User: This site on a Tremellomycetes ferroxidase mixes small hydrophobic side chains with serines, histidines and charged residues. How can a nanobody cover the greasy parts without leaving buried polar groups unpartnered?

Target: MTTEEYERVSERDMDTLHENLEILCEDFGQGDWEVEYSSGVMNLTIPSHGTYVINKQPPNQQIWISSPVSGPSRFDYVGSEEEGRWVHHRRPEVKLGELLDSEMREILSSEGVDGKEWAGTGLR

Starting nanobody: QVQLVESGGGLVQAGDSLRLSCAASGRTSSIFGMAWFRQAPGKEREFVAAILGIYGFTYYADSVRGRFTISKDNAKNTVNLRMNSLKSEDTAIYYCAAAKGPTWPEGLVPEAYDYWGQGTQVTVSS

Computed backbone of the complex, before any changes:
């Protein structure tokens, strides 16, 4: 994909993720969950479980994550700008949106919070 | 509460393969990750392999990388350790462990795990 295409899809999806993680923190967090997105790096702090770091990696045209649940992972964008998905670079069955959705719901469940009303990350 | 039961240990020759299994029962929905540790006589318990999260991301001690494979069977709530090219230094009691909370990056030490099996002996003779 071109640099311009990467910047459009990555920024769109990071903005979507940021918006939905803000909702997660506000509506389902314990008052001390925080999310911040700046300069291509997103930090989601969950004091009882650790910190997610999610960042754009333009040289590789990837999004990288560090998850306190599953460890570090790297994702490639696969498909068209409108219909594509962020796919794990070694495990094509693993998609970024589904991974984060499942981990957030697992964390909420461990906190005794029903996360079914949270719409998810908004990523495909 | 989670109960872990290991099986598959035994006496084998150097170069052989062996498969350990760990069956989890009880409140298994609270488990964030599972691991194998081992303890040789006179040594501290050491990390062997871990499988973390719903998608099963795997991590290995350098001493076993390329020879051992950790995997899980979600339908049976079991975690397996396939051990190939066994050496005499692999002789140990192997323990299955499970964590009720997130373990990265500390998931490579015994203190990160809340539940432990009884252990199964693996003896590798030359």
């Amino acid at each position: 994909m071109t640099t311009e295409e990467y910047e459009r899809v990555s920024e769109r999806d990071m903005d979507t993720l940021h918006e939905n993680l803000e909702i997660l923190c506000e509506d389902f967090g314990q008052g001390d969950w925080e999310v911040e997105y700046s300069s291509g790096v997103m930090n989601l702090t969950i004091p009882s479980h650790g910190t997610y770091v999610i960042n754009k990696q333009p040289p590789n045209q990837q999004i990288w994550i560090s998850s306190p649940v599953s460890g570090p992972s790297r994702f490639d964008y696969v498909g068209s700008e409108e219909e594509g998905r962020w796919v794990h670079h070694r495990r094509p069955e693993v998609k970024l949106g589904e991974l984060l959705d499942s981990e957030m719901r697992e964390i909420l469940s461990s906190e005794g919070v029903d996360g079914k009303e949270w719409a998810g990350t908004g990523l495909r | 509460q989670v109960q872990l039961v290991e099986s598959g240990g035994g006496l084998v020759q150097a170069g052989d393969s062996l498969r350990l299994s760990c069956a989890a029962s009880g409140r298994t929905s609270s488990i964030f990750g599972m691991a194998w540790f081992r303890q040789a006589p006179g040594k501290e318990r050491e990390f062997v392999a871990a499988i973390l999260g719903i998608y099963g991301f795997t991590y290995y001690a350098d001493s076993v990388r390329g020879r051992f494979t950790i995997s899980k069977d979600n339908a049976k709530n079991t975690v397996n350790l396939r051990m190939n090219s066994l050496k005499s230094e692999d002789t140990a009691i192997y323990y299955c462990a499970a964590a009720k909370g997130p373990t990265w990056p500390e998931g490579l030490v015994p203190e990160a795990y809340d539940y432990w099996g009884q252990g199964t002996q693996v003896t590798v003779s030359s």

Model: It has to match both shape and hydrogen bonding, which swaps can probe. All structures and binding outcomes here come from a model, not from measurement. Numbering runs sequentially along each chain, without an antibody scheme, and every swap is in the binder.

User: What does F57->V do? This CDR2 ring rests against target S70 and H88.

Model: Predicted affinity falls sharply, with no reliable binding pose. Valine is probably too short to fill the ring's place.

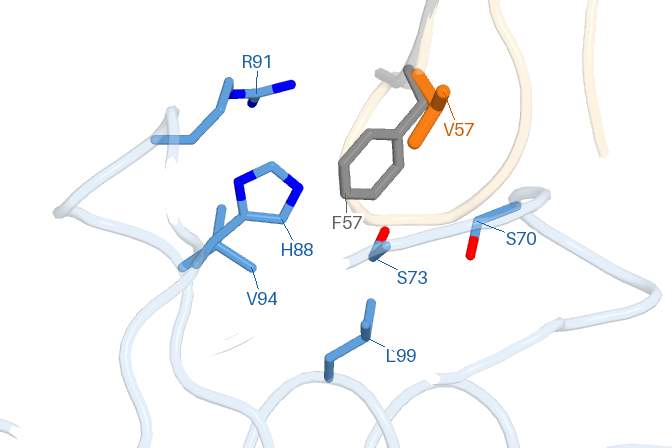
F57->V overlaid on the earlier pose near target S70 and H88, with the old side chain gray, the new orange and target residues blue. Dashes in these pictures mark polar contacts in a single prediction; the description keeps to bonds found in a majority of the models.

User: And Y55->D with W104->F? Y55 touches target V94 and L99 and makes a backbone hydrogen bond to R91. W104, in CDR3, covers target P68, G71 and P72, bonding backbone to backbone with P68.

Model: This mutant scores far below the start and cannot be placed confidently. Both swaps remove nonpolar surface, so either could be responsible.

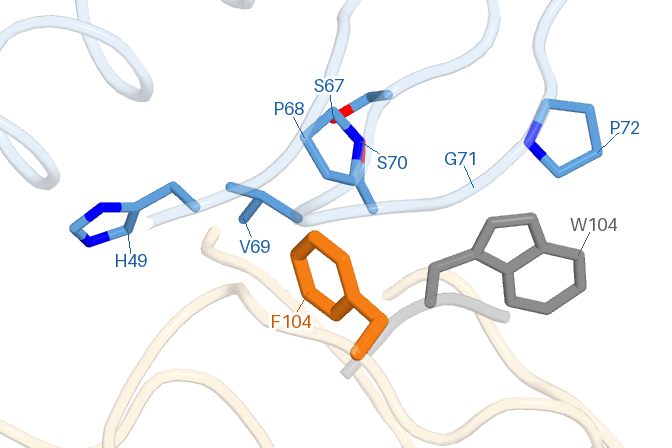
W104->F overlaid on the earlier pose near target P68, G71 and P72.

User: What about F32->K with F57->S? F32, in CDR1, contacts target H49, V69, E106 and S110.

Model: Predicted binding is greatly reduced, and the pose is uncertain. A flexible cation and a small alcohol are likely poor substitutes for two packed rings.

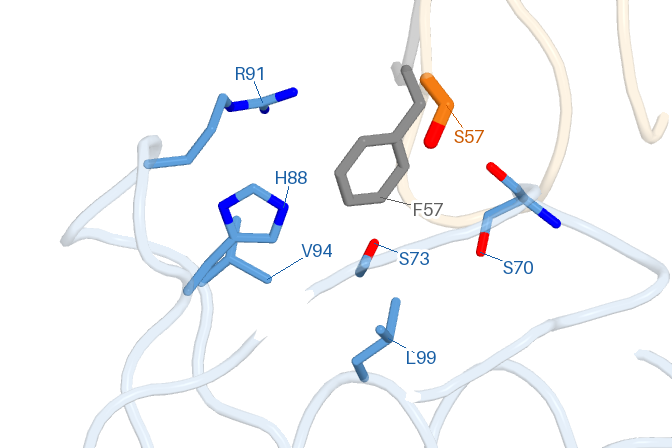
F57->S overlaid on the earlier pose near target S70 and H88.

User: Suppose F57->I comes with Y59->M? Y59, in CDR2, hydrogen-bonds to the target's S70 backbone and leans on P72.

Model: The pair is expected to hurt badly, leaving no dependable pose. Hydrophobicity alone apparently cannot replace these rings and the tyrosine hydroxyl.

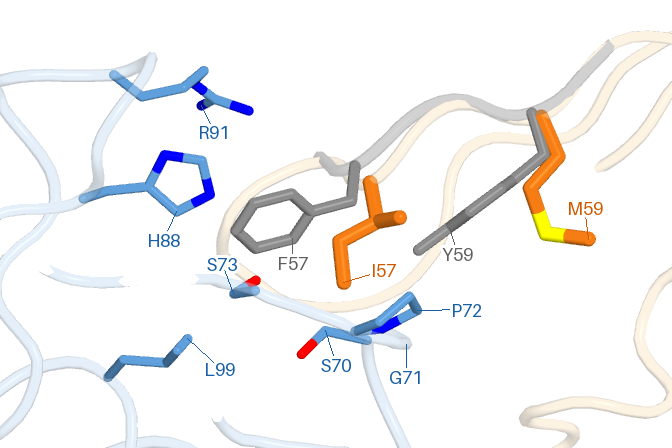
F57->I and Y59->M overlaid on the earlier pose near target S70, P72 and H88.

User: How does Y59->W fare alone, keeping a ring at that spot?

Model: It scores far below the start, without a convincing pose. Tryptophan is bulkier and lacks the hydroxyl, so it probably cannot reproduce the bond to target S70.

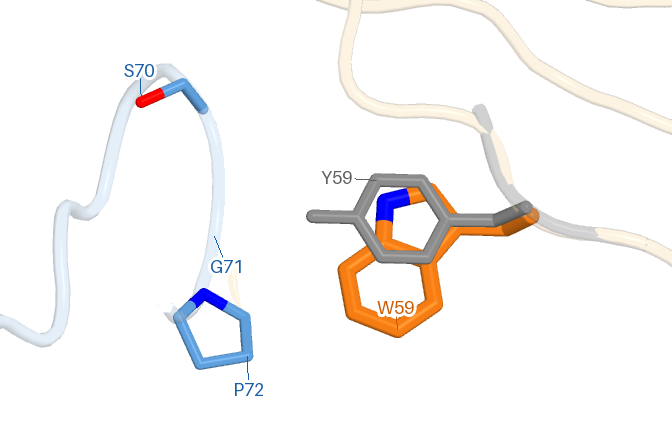
Y59->W overlaid on the earlier pose near target S70, G71 and P72.

User: And Y59->H with P102->L? P102, in CDR3, nestles against target H49, P68 and V69.

Model: Predicted affinity falls steeply, and no clear pose emerges. Histidine may not reach target S70, while leucine may loosen a loop that proline constrains.

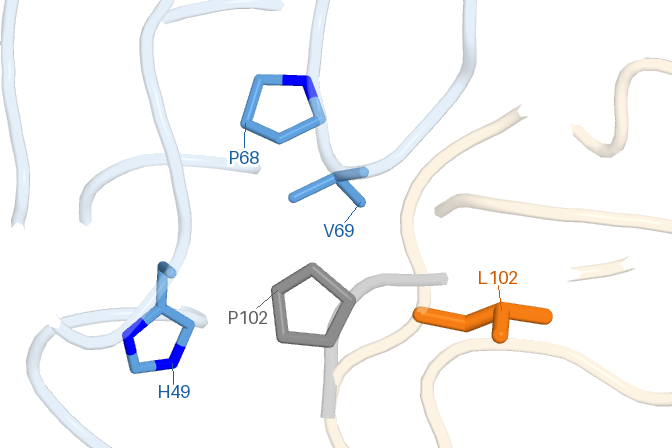
P102->L overlaid on the earlier pose near target H49, P68 and V69.

User: What about G101->R? This CDR3 glycine has no lasting target contact.

Model: The mutant is expected to be a much stronger binder and becomes the best design so far. R101 hydrogen-bonds to the backbone of S48 in a target loop. Its reach plausibly helps, as might its positive charge on an acidic target.

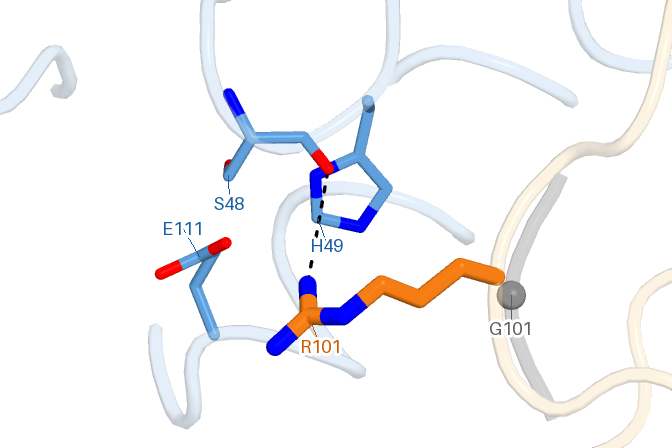
G101->R near target S48, H49 and E111.

User: From there, what do G33->A and I54->S do? G33, in CDR1, has no steady contact, while I54, in CDR2, lies against the target's helical S102 and E106.

Model: Predicted binding is improved, and both are kept alongside R101. S54 hydrogen-bonds to those same residues, suggesting that a hydroxyl suits this polar patch. Binder L52 now touches target S70, binder Y55 bonds to the target's E98 backbone, and binder F57 reaches target L99. A33 still has no steady contact, but its share of the gain cannot be separated.

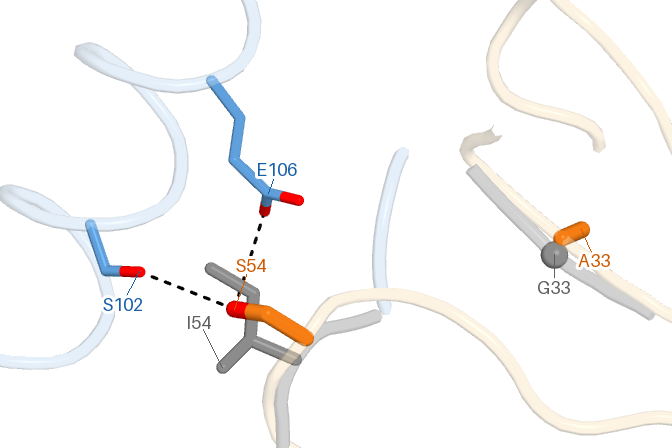
I54->S and G33->A with target S102 and E106.

User: What about Y59->G with T103->R? Y59 still bonds to target S70, and T103, in CDR3, only grazes target P68.

Model: This scores far below the best design so far, with no trustworthy pose. Glycine removes the bonding side chain, a likely cost, though arginine may contribute.

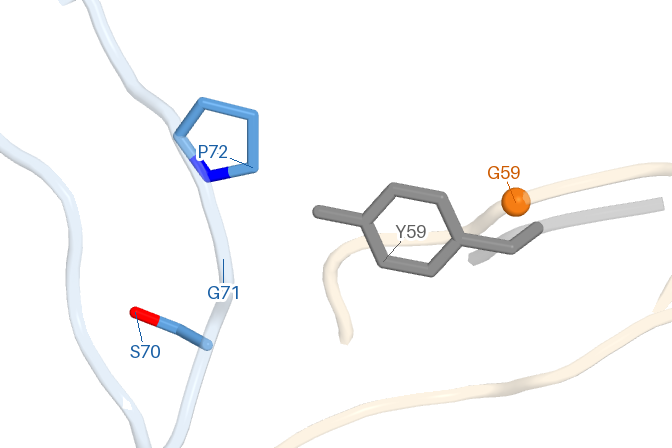
Y59->G near target S70, G71 and P72.

User: And W104->N alone, where the ring spans target P68, G71 and P72?

Model: Predicted affinity falls a long way, and the pose becomes doubtful. Asparagine could still make the backbone bond, so the loss probably lies in the broad ring, a good partner for prolines and exposed glycine.

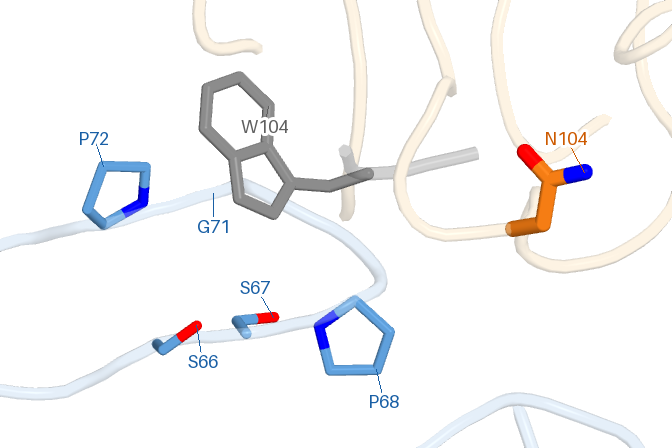
W104->N overlaid on the earlier pose near target P68, G71 and P72.

User: How about F32->Q with T103->W? F32 now touches target I107 as well as its original partners, and T103 brushes target P68.

Model: A much weaker binder is expected, with no settled pose. Glutamine may cover target V69 and I107 poorly, or tryptophan may crowd the loop.

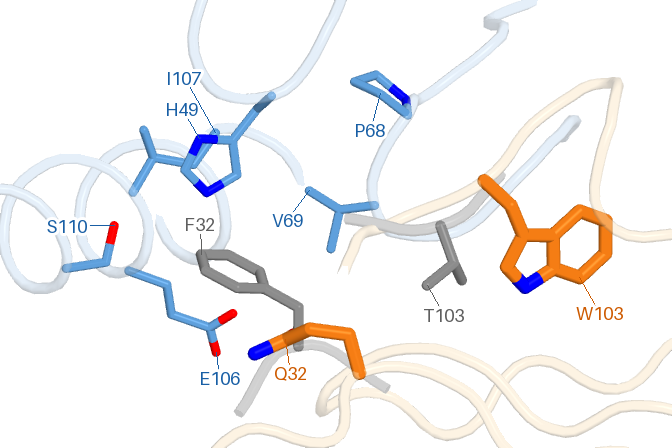
F32->Q and T103->W near target H49, P68, V69 and I107.

User: What of Y55->R with W104->I? Y55 has added target E98 and S102 to its contacts, and W104 still covers the prolines.

Model: Predicted binding is heavily reduced, and placement is unreliable. Losing aromatic packing in two places is a plausible cause.

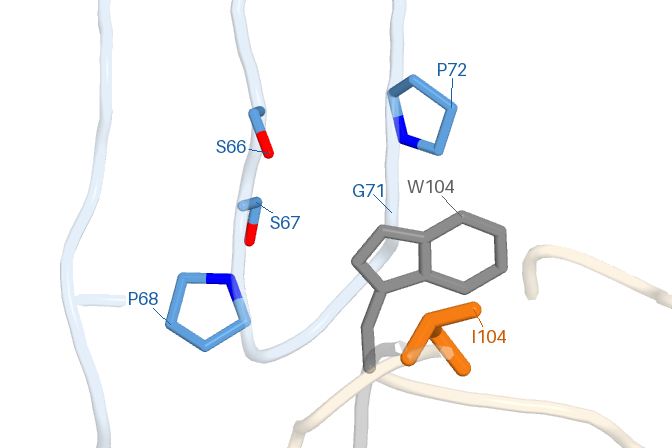
W104->I overlaid on the earlier pose near target P68, G71 and P72.

User: And Y59->S with R101->N? Y59 bonds to target S70, while R101 by now only skims target S48.

Model: These are expected to hurt greatly, and no firm pose remains. Serine's hydroxyl probably falls short of where tyrosine's reaches, and asparagine gives up arginine's length and charge.

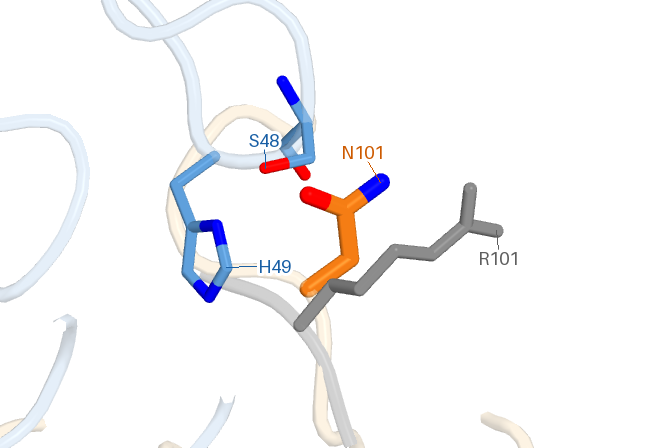
R101->N overlaid on the earlier pose near target S48 and H49.

User: What happens with L52->W and T103->F? L52, in CDR2, sits against target S70, and T103 lies at the edge of target P68.

Model: The mutant scores far below the best design so far and has no credible pose. There may be too little room for large rings along this stretch.

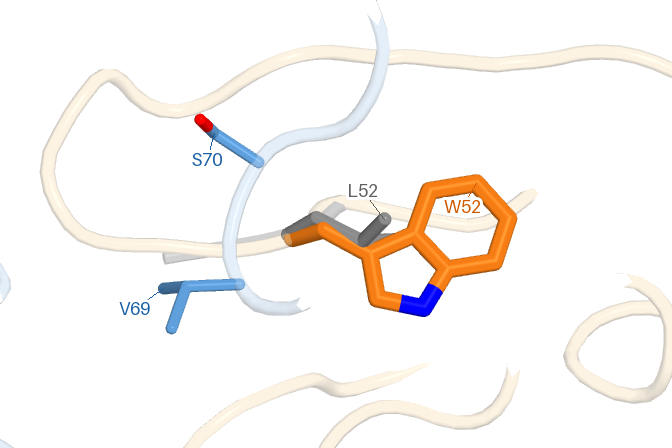
L52->W overlaid on the earlier pose near target V69 and S70.

User: Suppose Y55->R comes with P102->D? Their partners include target V94 and L99 for tyrosine, and target P68 and V69 for proline.

Model: Predicted affinity falls drastically, leaving the pose unresolved. Both swaps would put charge against nonpolar surface, where shedding water is probably costly.

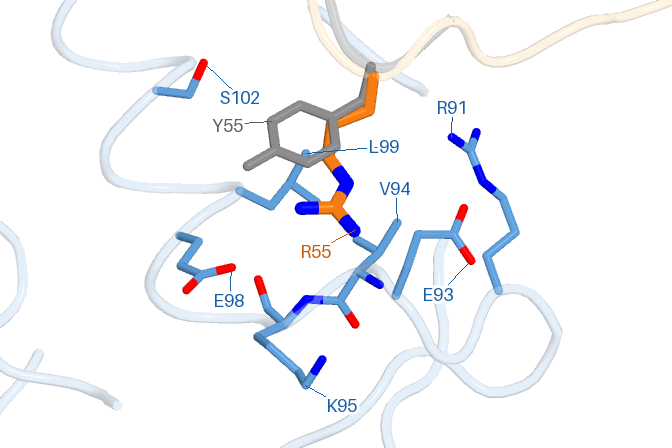
Y55->R overlaid on the earlier pose near target R91, V94, E98 and L99.

User: What about G107->P, at a CDR3 position with no steady target contact?

Model: It is expected to be a far weaker binder, with no assured pose. Contacts don't explain this, but proline may forbid a backbone shape the loop needs.

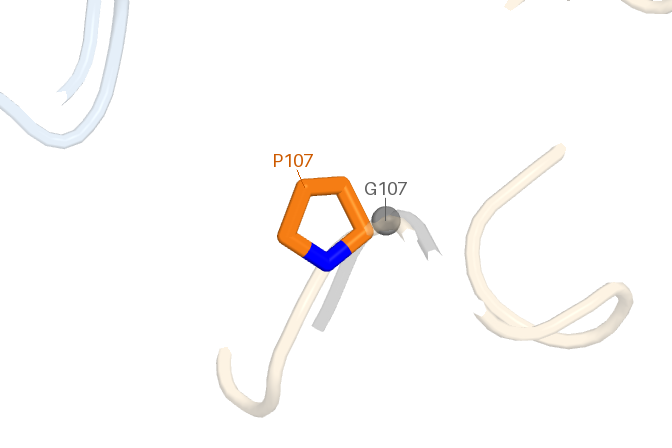
G107->P overlaid on the earlier pose, with no target residue close enough to draw.

User: And the binder's own E106->R with L108->S? Neither CDR3 residue has a steady target contact.

Model: Predicted affinity rises, making this the best design so far. Neither new residue engages the target, although binder L52 gains target V69 and binder F57 loses target L99. The cause is unclear: added positive charge may suit the acidic target, or the loop may settle differently.

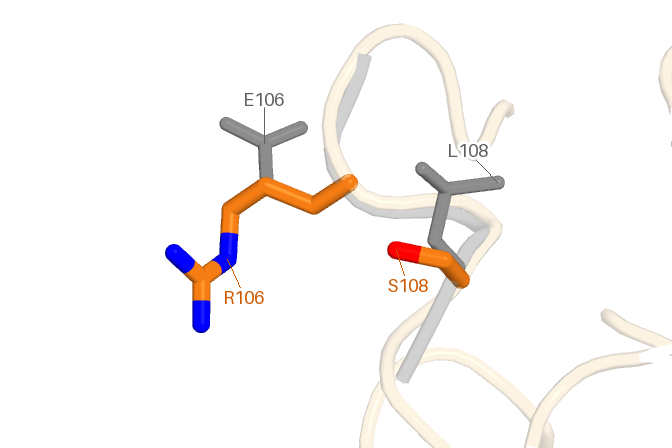
Binder E106->R and L108->S, with no target residue close enough to draw.

User: What do F57->I and Y59->A do? F57 rests on target S70 and H88, while Y59 bonds to target S70 and touches P72.

Model: Predicted binding is reduced, so neither is kept. I57 touches target S70, V94 and L99 but not H88, and A59 has no steady contact. Binder S54 gains a backbone bond to target E106. Binder Y55 packs against and bonds to target E98 but loses its bond to R91, and binder L52 loses target V69. The new contacts apparently fail to repay the losses.

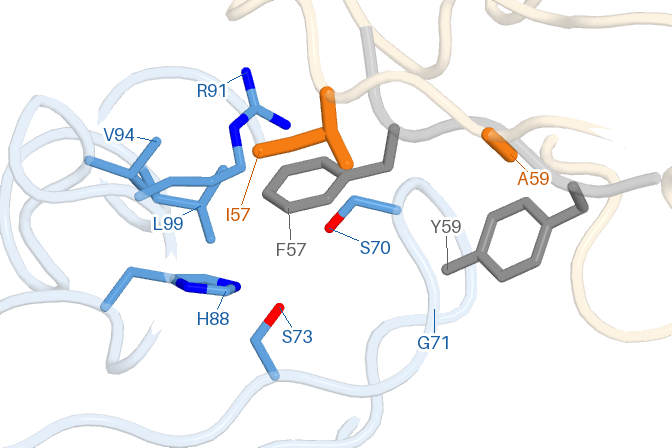
F57->I and Y59->A near target S70, H88, V94 and L99.

User: Which design comes out best overall?

Model: The one carrying G33->A, I54->S, G101->R, E106->R and L108->S. It is expected to be a much stronger binder than the start, and its interface is confidently predicted.

Final nanobody: QVQLVESGGGLVQAGDSLRLSCAASGRTSSIFAMAWFRQAPGKEREFVAAILGSYGFTYYADSVRGRFTISKDNAKNTVNLRMNSLKSEDTAIYYCAAAKRPTWPRGSVPEAYDYWGQGTQVTVSS

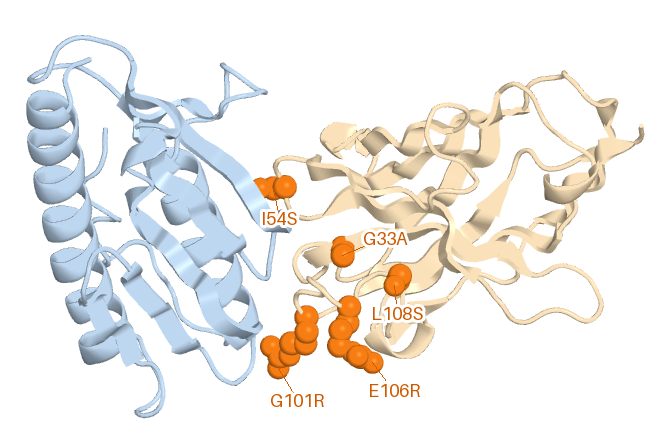
The whole final complex, with the target pale blue, the binder pale orange and side chains that differ from the start as orange spheres.

User: What does this target want from a binder?

Model: The predictions favor rings around the target's P68 to P72 stretch. Binder W104 supplies a broad face over the prolines, and binder Y59 reaches the target's S70 backbone with its hydroxyl. Binder F57 lies against target S70 and H88. Single swaps support all three.

They also favor keeping binder F32 against target H49, V69 and I107, binder Y55 on target V94 and L99, and compact, nonpolar binder L52 and P102 beside target V69, though that evidence comes from paired swaps.

Around this core, predicted gains come with arginine at binder 101, despite no steady contact in the final design, and with two pairs: A33 with S54, whose hydroxyl suits target E106, and R106 with S108. The predictions argue against shrinking or charging the contact rings, adding bulk at binder 52 and 103 together, and putting proline at binder 107.